The target is a type II bacterial toxin-antitoxin system ParE-like toxin domain-containing protein.

Target sequence: MRLLVTPTFARAVKKLHPRQKVELDEAVRIIAQDPGIGEAKVGDLAGVQVYKLRMANQLCLVAYRVMDADTVKLLMVGPHENFYRDLKRAES

Starting antibody Fv, with its heavy (H:) and light (L:) chains each numbered sequentially: VH: QVQLVQSGAEVKKPGSSVKVSCKASGYTDDFYEISWVRQAPGQGLEWIGGIAVYFAVTNYNAKFQGRVTITVDKSTTTAYMELSSLRSEDTAVYFCARIDLLSFAGAMGVWGQGTTVTVSS VL: DIQMTQSPSSLSASVGDRVTITCKASQSISTALAWYQQKPGKAPKFLIYAASNLASGVPDRFSGSGSGTDFTLTISSLQPEDFATYFCQQIRSFPRTFGQGTKLEIK

This is the structural model for those sequences.
């Protein structure tokens, strides 16, 4: 699976503690092996998939797009609170 | 300035394995792939596979799957390509190249100097 | 697999000439195409991404065009340092594949 990232995703990852980065790495590998695993979104976020994970015992989300059969673009990672509002703004 | 420095030339017997290293230097951003490409003498370029270094997510050309293993050591920013069950047709220059995950649409933006692997009895 | 076919396989040209190299994909790759320059004994050098965008530091005499299956690399005024082999690469699907190369020789 080829990966792409957004500047929003890259900035969020840089702020993570080492333990959170390990948990995110596992989630990204799961997404890369099965891109259909996330919850498909609708409306303003049509084409976006969201994967739930725990990072440092907090519920977090990873938003991504399946760009083609061989490519996933990672859009955003963060806590559930305000996630979809912030995602809609980043993706507009 | 990002540079990729590869391990030295290797001479191998048929049936053995080779492990080529590719060290990224002058760089602190974690969002890149190291991709591997080979060039047989007088021939074109053939993509082998790659690894997204931060996530350790691999991609392989099915032609090499089962014989190639691509790994990364994040602590040293070094990627490795190991090719097993070597044959004379594996004689080539092996290049690593950096793909930026944020820009350049997946193009191989920075290349290592190449590692010559010779397979002969 | 997506086959990439370059034309011509080789060509000779003089300094100052306009040179055109073509690359055809066996199926649509949209604009997912890169161009590289390789001099003898050296690693390839990144020239163009997404069919038409110049990499940093590449002289503006180089340009790329095309989408779908037909792509062109153009050198508007050939310089002595442009003697090399040029490769296209598709980035649309696995395996990533290269054209066979076009050797540009200076008369």
């Amino acid at each position: 699976m080829r990966l792409l990232v957004t500047p929003t995703f890259a900035r969020a990852v840089k702020k993570l503690h080492p333990r959170q980065k390990v948990e995110l790495d596992e989630a990204v590998r799961i997404i890369a092996q099965d891109p259909g695993i996330g919850e498909a979104k609708v409306g303003d976020l049509a084409g976006v998939q969201v994967y739930k994970l725990r990072m440092a015992n907090q519920l977090c989300l990873v938003a991504y797009r399946v760009m083609d059969a061989d490519t996933v673009k990672l859009l955003m990672v963060g806590p559930h609170e305000n996630f979809y509002r912030d995602l809609k703004r980043a993706e507009s | 300035q990002v540079q990729l420095v590869q391990s030295g030339a290797e001479v191998k017997k048929p049936g053995s394995s080779v492990k080529v290293s590719c060290k990224a230097s002058g760089y602190t951003d974690d969002f890149y792939e190291i991709s591997w490409v080979r060039q047989a003498p007088g021939q074109g370029l053939e993509w082998i596979g790659g690894i997204a270094v931060y996530f350790a997510v691999t991609n392989y050309n099915a032609k090499f799957q089962g014989r190639v293993t691509i790994t990364v050591d994040k602590s040293t920013t070094t990627a490795y390509m190991e090719l097993s069950s070597l044959r004379s047709e594996d004689t080539a220059v092996y290049f690593c190249a950096r793909i930026d995950l944020l820009s350049f649409a997946g193009a191989m933006g920075v290349w290592g100097q190449g590692t010559t692997v010779t397979v002969s009895s | 697999d997506i086959q990439m076919t370059q034309s011509p396989s080789s060509l000779s040209a003089s300094v100052g000439d306009r040179v055109t190299i073509t690359c055809k994909a066996s199926q649509s790759i949209s604009t997912a195409l890169a161009w590289y320059q390789q001099k003898p004994g050296k690693a390839p050098k990144f020239l163009i991404y997404a069919a038409s965008n110049l990499a940093s530091g590449v002289p503006d005499r180089f340009s790329g065009s095309g989408s779908g299956t037909d792509f062109t690399l153009t050198i508007s005024s050939l310089q002595p340092e442009d003697f090399a082999t040029y490769f296209c690469q598709q980035i649309r699907s696995f395996p990533r594949t290269f054209g066979q190369g076009t050797k540009l020789e200076i008369k």

Nothing here is measured in a lab: the structures are predicted, and each effect is judged from the modelled interface.

Problem: H:Leu101, in CDR-H3, rests against target Leu3 and Val5 and shares a backbone hydrogen bond with Val5. What happens when H:L101I swaps in its isomer?

Solution: Predicted affinity decreases sharply, and the starting design remains the current lead. The antibody can no longer be placed reliably on the target. Isoleucine branches right beside the backbone, which may make it an awkward fit where two main chains meet.

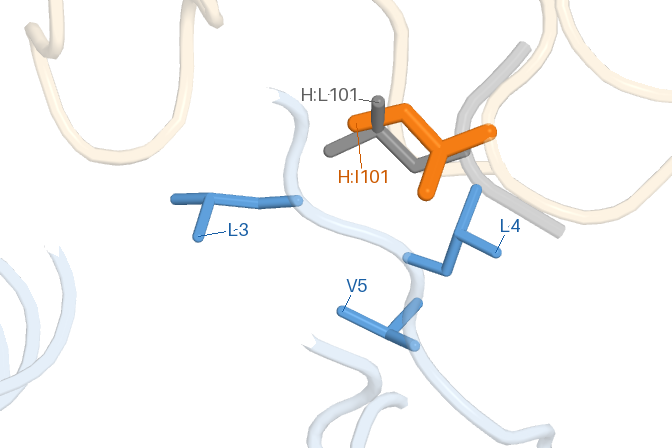
H:L101I is shown near target Leu3, Leu4 and Val5, with the old side chain gray, the new one orange and target residues blue. In every panel, a dashed line is a polar contact in that particular model; the text goes by what most predictions agree on, which may be fewer bonds.

Problem: H:Tyr54, in CDR-H2, leans on target Val13. How does H:Y54A fare?

Solution: It is predicted to improve binding and becomes the current lead. H:Ala54 forms a backbone hydrogen bond with target Lys21. Nearby, H:Asp29 and H:Phe31 gain contact with target Lys14, while H:Phe55 trades target Asp25 for Val5. Removing the ring probably lets the neighbouring loops settle more comfortably.

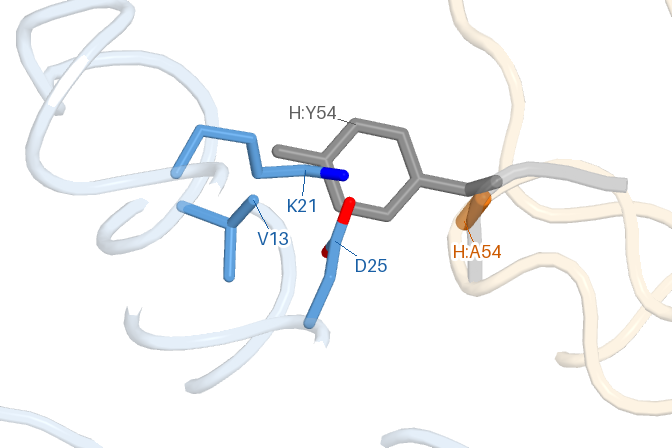
H:Y54A appears with target Val13, Lys21 and Asp25.

Problem: H:Phe31, in CDR-H1, covers target Val5, Ala10, Val13 and Lys14. What does the added hydroxyl of H:F31Y do?

Solution: The variant underperforms in silico and is set aside. The tyrosine keeps the three nonpolar partners, but both it and H:Asp29 lose target Lys14, salt bridge included. A polar hydroxyl may sit poorly on this largely hydrophobic helix surface.

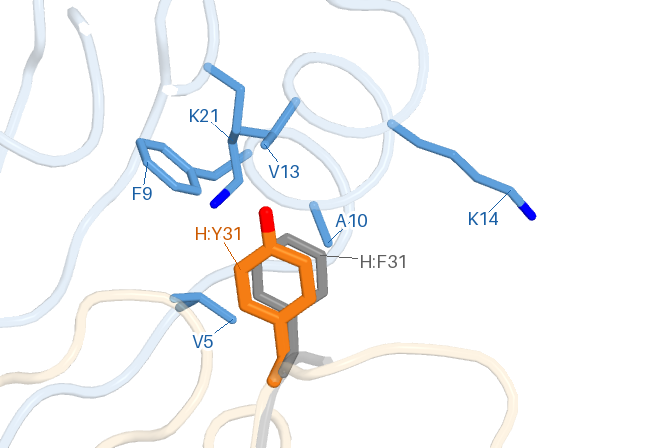
H:F31Y is drawn among target residues including Val5, Ala10, Val13 and Lys14.

Problem: In the current lead, H:Leu101 touches target Val5 and pairs with its backbone. What if H:L101Y puts a ring there?

Solution: This mutation is predicted to impair binding severely, so leucine stays. No dependable bound arrangement emerges. The ring is probably too bulky for the space beside the paired backbones.

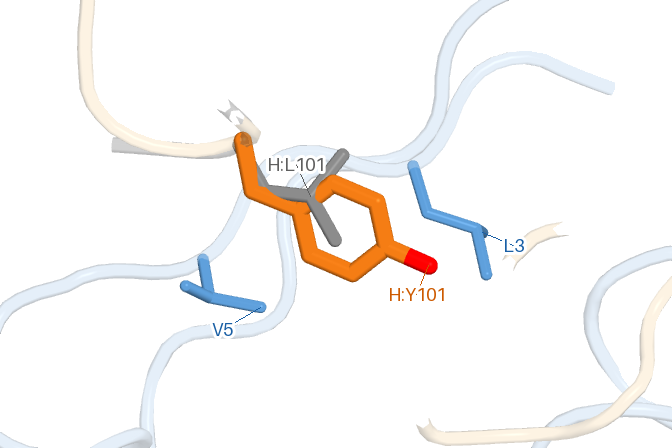
H:L101Y is shown with target Leu3 and Val5.

Problem: H:Asp29 lies against target Lys14 in a salt bridge, and H:Ala54 has its backbone hydrogen bond with target Lys21. What follows from H:D29Q + H:A54H?

Solution: Predicted affinity is far lower, and neither mutation is kept. The modelled complex is too uncertain to supply contacts. The pair removes a charge and returns a ring to H:54, and this step alone cannot separate those effects.

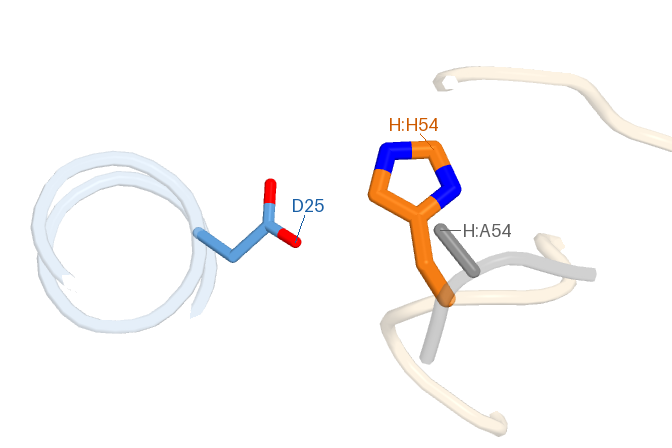
H:A54H appears with target Asp25, the old binder overlaid on the new pose.

Problem: H:Phe104, in CDR-H3, has no consistent partner on the target. Does H:F104E make a difference?

Solution: The variant is predicted to bind much more tightly and takes over as the current lead. H:Glu104 forms a salt bridge with target Lys73, lies against Leu4 and makes a backbone hydrogen bond with Arg2, while H:Ala105 gives up its own bond to that arginine. The gain likely comes from replacing an idle hydrophobic ring with an acid that complements a positively charged part of the target's strands.

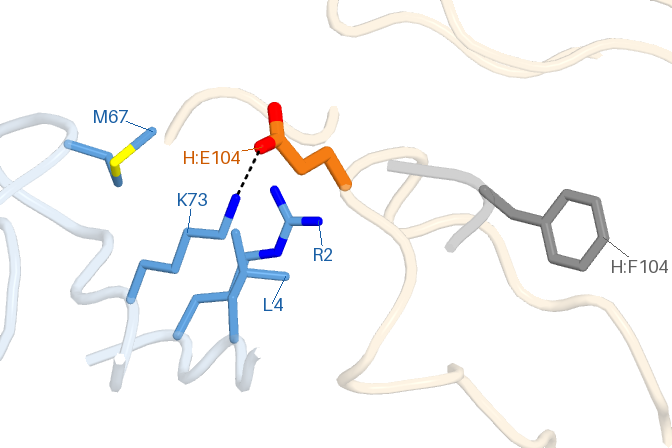
H:F104E is shown with target Arg2, Leu4, Met67 and Lys73, the old binder overlaid on the new pose.

Problem: H:Phe55 nestles among target Leu3, Val5, Phe9, Val28 and Leu74, with a backbone hydrogen bond to Arg29. H:Leu101 pairs with the backbone of target Val5. What should we expect of H:F55Y + H:L101I?

Solution: The pair underperforms badly in silico and is dropped. H:Tyr55 loses target Val5 and Phe9 and picks up Asp25, while H:Ile101 keeps the backbone bond and touches Leu3 and Val5. Elsewhere, contacts with target Pro7, Lys14 and Asp70 thin out. Burying a hydroxyl may be costly, but H:L101I is already damaging alone, so the tyrosine's share is unknown.

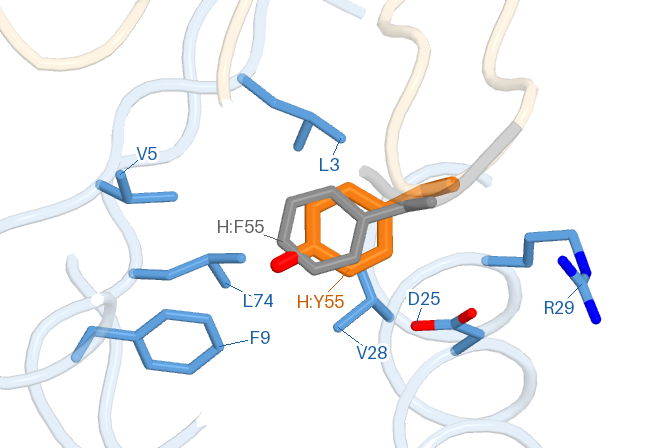
H:F55Y is drawn among target residues including Leu3, Phe9, Asp25, Val28 and Leu74.

Problem: In CDR-L3, L:Ile91 only grazes target Arg2. L:Phe94 contacts target Met1, Arg2 and Asp70, with a backbone hydrogen bond to Asp70. Where does L:I91G + L:F94L take us?

Solution: Predicted affinity increases, and both mutations join the current lead. L:Gly91 makes a backbone hydrogen bond with target Arg2, and L:Leu94 still touches Arg2 and Asp70, though without the hydrogen bond. Some contacts with target Met1, Val5 and Asp68 go, while CDR-H2 gains others with Leu3, Asp25 and Ala32. Smaller side chains may let the antibody seat better around Arg2, but neither mutation can be credited alone.

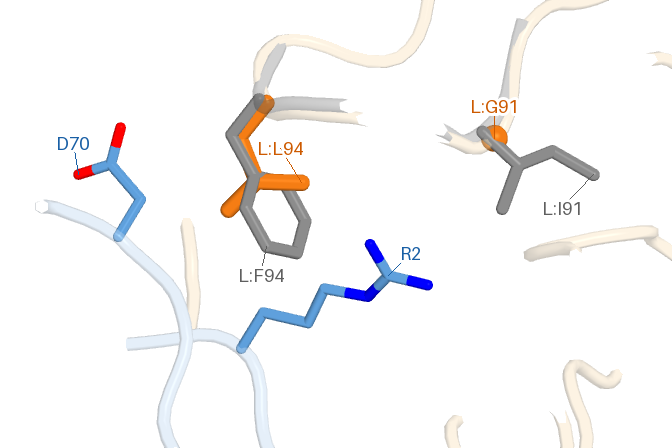
L:I91G + L:F94L appears with target Arg2 and Asp70, the old binder overlaid on the new pose.

Problem: H:Phe55 now contacts target Leu3, Phe9, Asp25, Val28 and Leu74, and L:Gly91 bonds to target Arg2. How do the two charges of H:F55R + L:G91D play out?

Solution: The design is predicted to bind far more weakly, leaving the current lead in place. The variant's position on the target cannot be trusted. Although opposite charges lie near both sites, arginine probably suits the hydrophobic pocket poorly, and aspartate may crowd the space that glycine leaves. Either or both could be responsible.

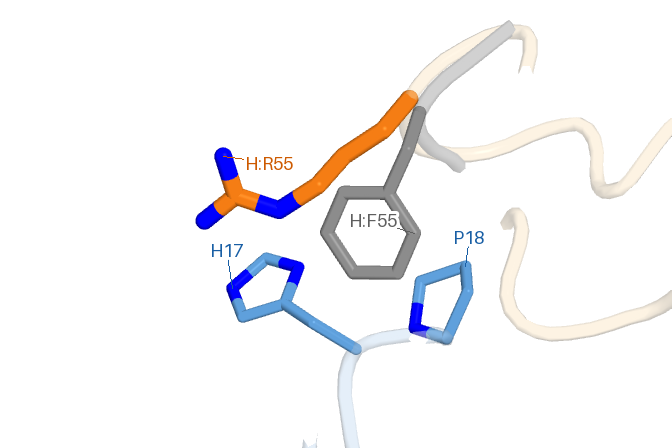
H:F55R is shown with target His17 and Pro18, the old binder overlaid on the new pose.

Problem: H:Thr58 pairs backbone to backbone with target Met1, as H:Leu101 does with target Val5, against which it also rests. What comes of H:T58Y + H:L101W?

Solution: Predicted affinity decreases steeply, and both mutations are discarded. There is no credible complex to inspect. An oversized tryptophan would agree with the tyrosine result at H:101, though H:T58Y may contribute too.

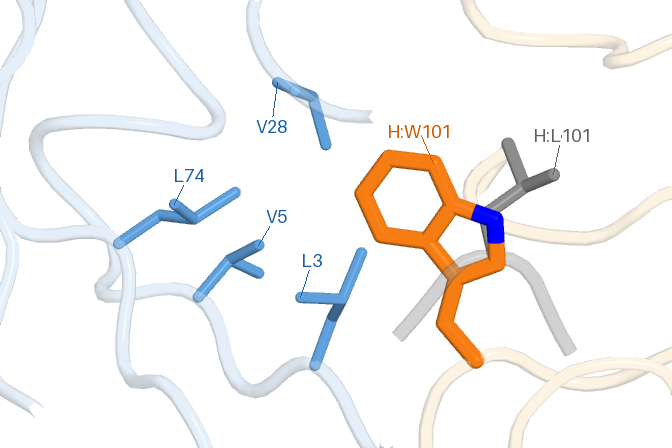
H:L101W appears with target Leu3, Val5, Val28 and Leu74, the old binder overlaid on the new pose.

Problem: H:Leu101 still holds target Val5 through both packing and a backbone bond. What about H:L101M?

Solution: Predicted affinity is essentially unchanged, and the current lead keeps leucine. H:Met101 preserves the backbone bond and touches target Leu3 and Val5. Like leucine, methionine is hydrophobic and has neither a ring nor a branch beside the backbone, which seems to be what this site accepts.

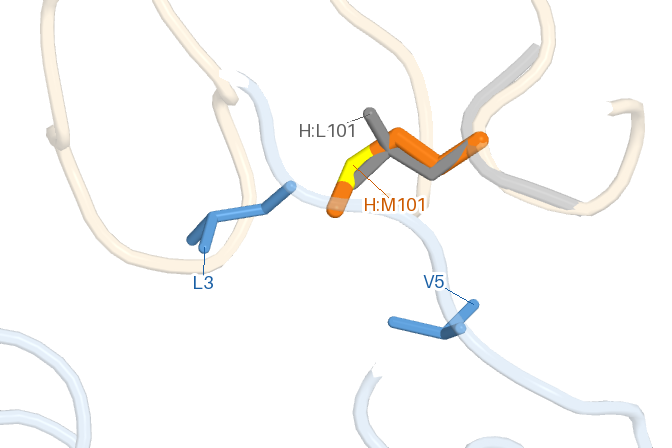
H:L101M is drawn beside target Leu3 and Val5.

Problem: H:Phe31 spans target Val5, Ala10, Val13 and Lys14, while H:Phe55 sits among target Leu3, Phe9, Asp25, Val28 and Leu74. What happens when H:F31M + H:F55M exchanges both rings for flexible chains?

Solution: The pair is predicted to impair binding greatly and is not kept. H:Met31 reaches only target Val5 and Ala10. H:Met55 retains just Val28 and the backbone bond to Arg29, and H:Asp29 loses its salt bridge with target Lys14. Methionine probably fills the H:55 pocket less well than a ring, although this step does not isolate that mutation.

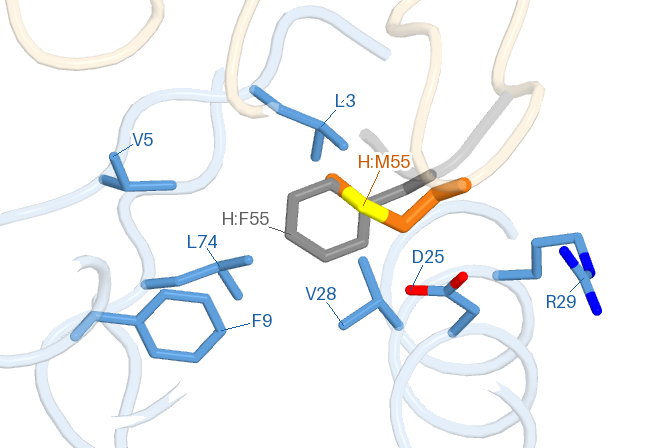
H:F55M is shown among target residues including Leu3, Phe9, Val28 and Leu74.

Problem: L:Ser93, in CDR-L3, makes only glancing contact with target Arg2 and Asp68. What does a positive charge, introduced by L:S93K, do here?

Solution: The two designs perform about equally in silico, so serine stays. The lysine merely brushes the same residues and forms no salt bridge with target Asp68. It probably remains mostly in solvent.

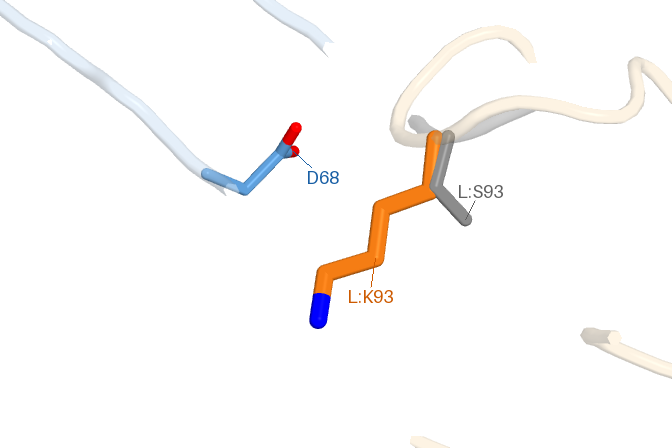
L:S93K appears with target Asp68.

Problem: H:Asp29 forms its salt bridge with target Lys14, and H:Phe31 covers target Val5, Ala10, Val13 and Lys14. How does H:D29Q + H:F31M fare?

Solution: Predicted affinity holds roughly steady, and the current lead is retained. H:Gln29 has no lasting partner, and H:Met31 touches only target Val5 and Val13, so the Lys14 contacts appear dispensable. This points to H:A54H and H:F55M as the likelier causes of the losses in their respective pairs, though the histidine step uses an earlier lead.

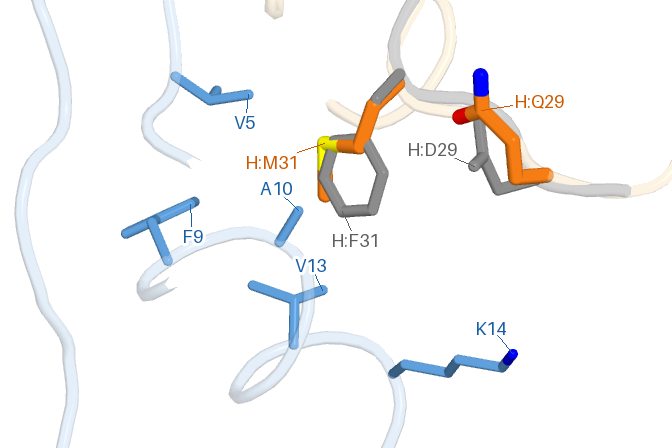
H:D29Q + H:F31M is drawn with target Val5, Phe9, Ala10, Val13 and Lys14.

Problem: L:Arg96, in CDR-L3, sits close to target Arg2, which is also positive. What is the effect of L:R96F?

Solution: The variant is predicted to bind about as tightly as the current lead, which keeps its arginine. L:Phe96 rests against target Arg2, but L:Arg92 loses its backbone hydrogen bond to that residue. The lost bond may offset any relief from repulsion.

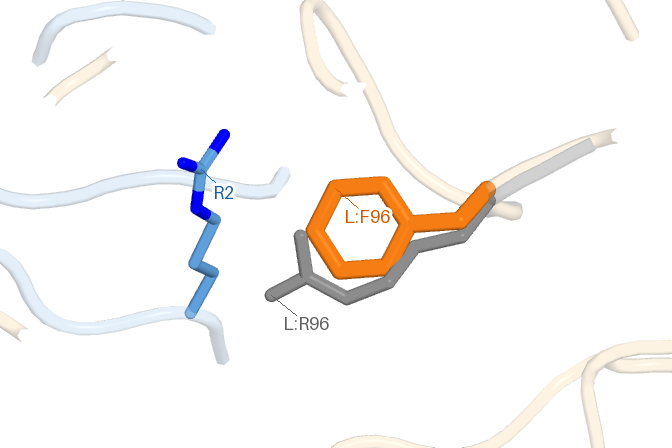
L:R96F is shown beside target Arg2.

Problem: L:Gly91 meets target Arg2 through a backbone hydrogen bond. What follows from L:G91K?

Solution: Predicted affinity is lower, so glycine stays. The lysine only skims target Arg2, and the bond is gone. L:Leu94 gains a backbone bond to target Asp70, but CDR-H2 loses contacts with Met1, Leu3 and Asp25. A long, positive side chain probably crowds and repels the arginine, shifting the antibody.

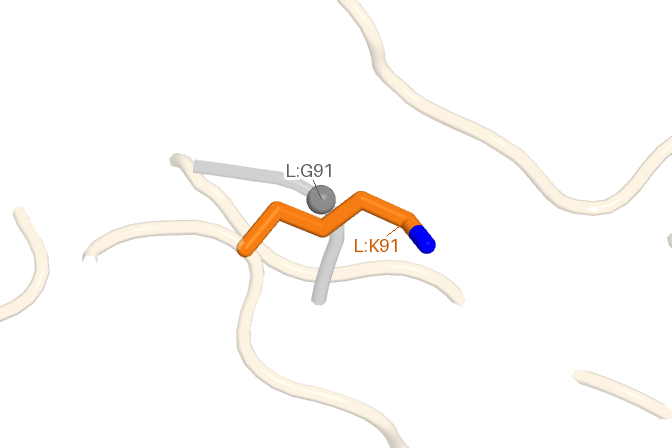
L:G91K is shown with no target residue near enough to draw.

The best design overall carries H:Y54A + H:F104E + L:I91G + L:F94L. Its interface is confidently modelled, and its predicted affinity is far higher than that of the starting design.

Final sequence: VH: QVQLVQSGAEVKKPGSSVKVSCKASGYTDDFYEISWVRQAPGQGLEWIGGIAVAFAVTNYNAKFQGRVTITVDKSTTTAYMELSSLRSEDTAVYFCARIDLLSEAGAMGVWGQGTTVTVSS VL: DIQMTQSPSSLSASVGDRVTITCKASQSISTALAWYQQKPGKAPKFLIYAASNLASGVPDRFSGSGSGTDFTLTISSLQPEDFATYFCQQGRSLPRTFGQGTKLEIK

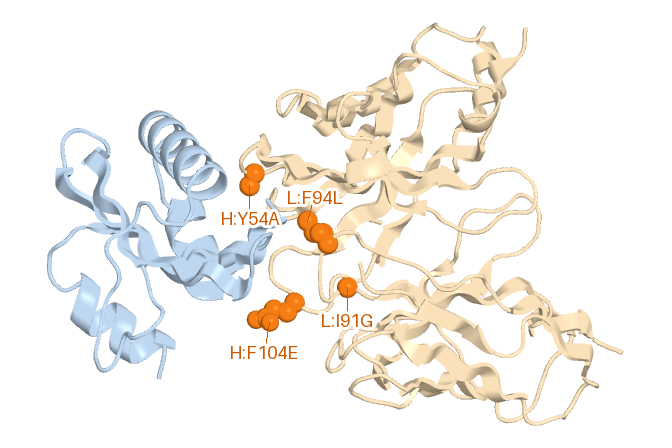
The whole final complex shows the target in pale blue, the binder in pale orange and the side chains that differ from the start as orange spheres.

What, then, does this target want from a binder? The predictions favor a hydrophobic centre, with phenylalanine at H:55 in the pocket of target Leu3, Phe9, Val28 and Leu74, and leucine or methionine at H:101, paired with the backbone of target Val5. H:31 appears to prefer a nonpolar side chain against target Val5 and Val13. Around that centre, they favor glutamate at H:104 facing target Lys73, a small residue at H:54, and glycine at L:91 together with leucine at L:94 beside target Arg2. H:29, L:93 and L:96 tolerate the substitutions tried.

The predictions disfavor isoleucine or aromatic rings at H:101, tyrosine at H:31, rings at H:54 and lysine at L:91. Replacing H:Phe55 also looks costly, although that evidence comes entirely from paired mutations.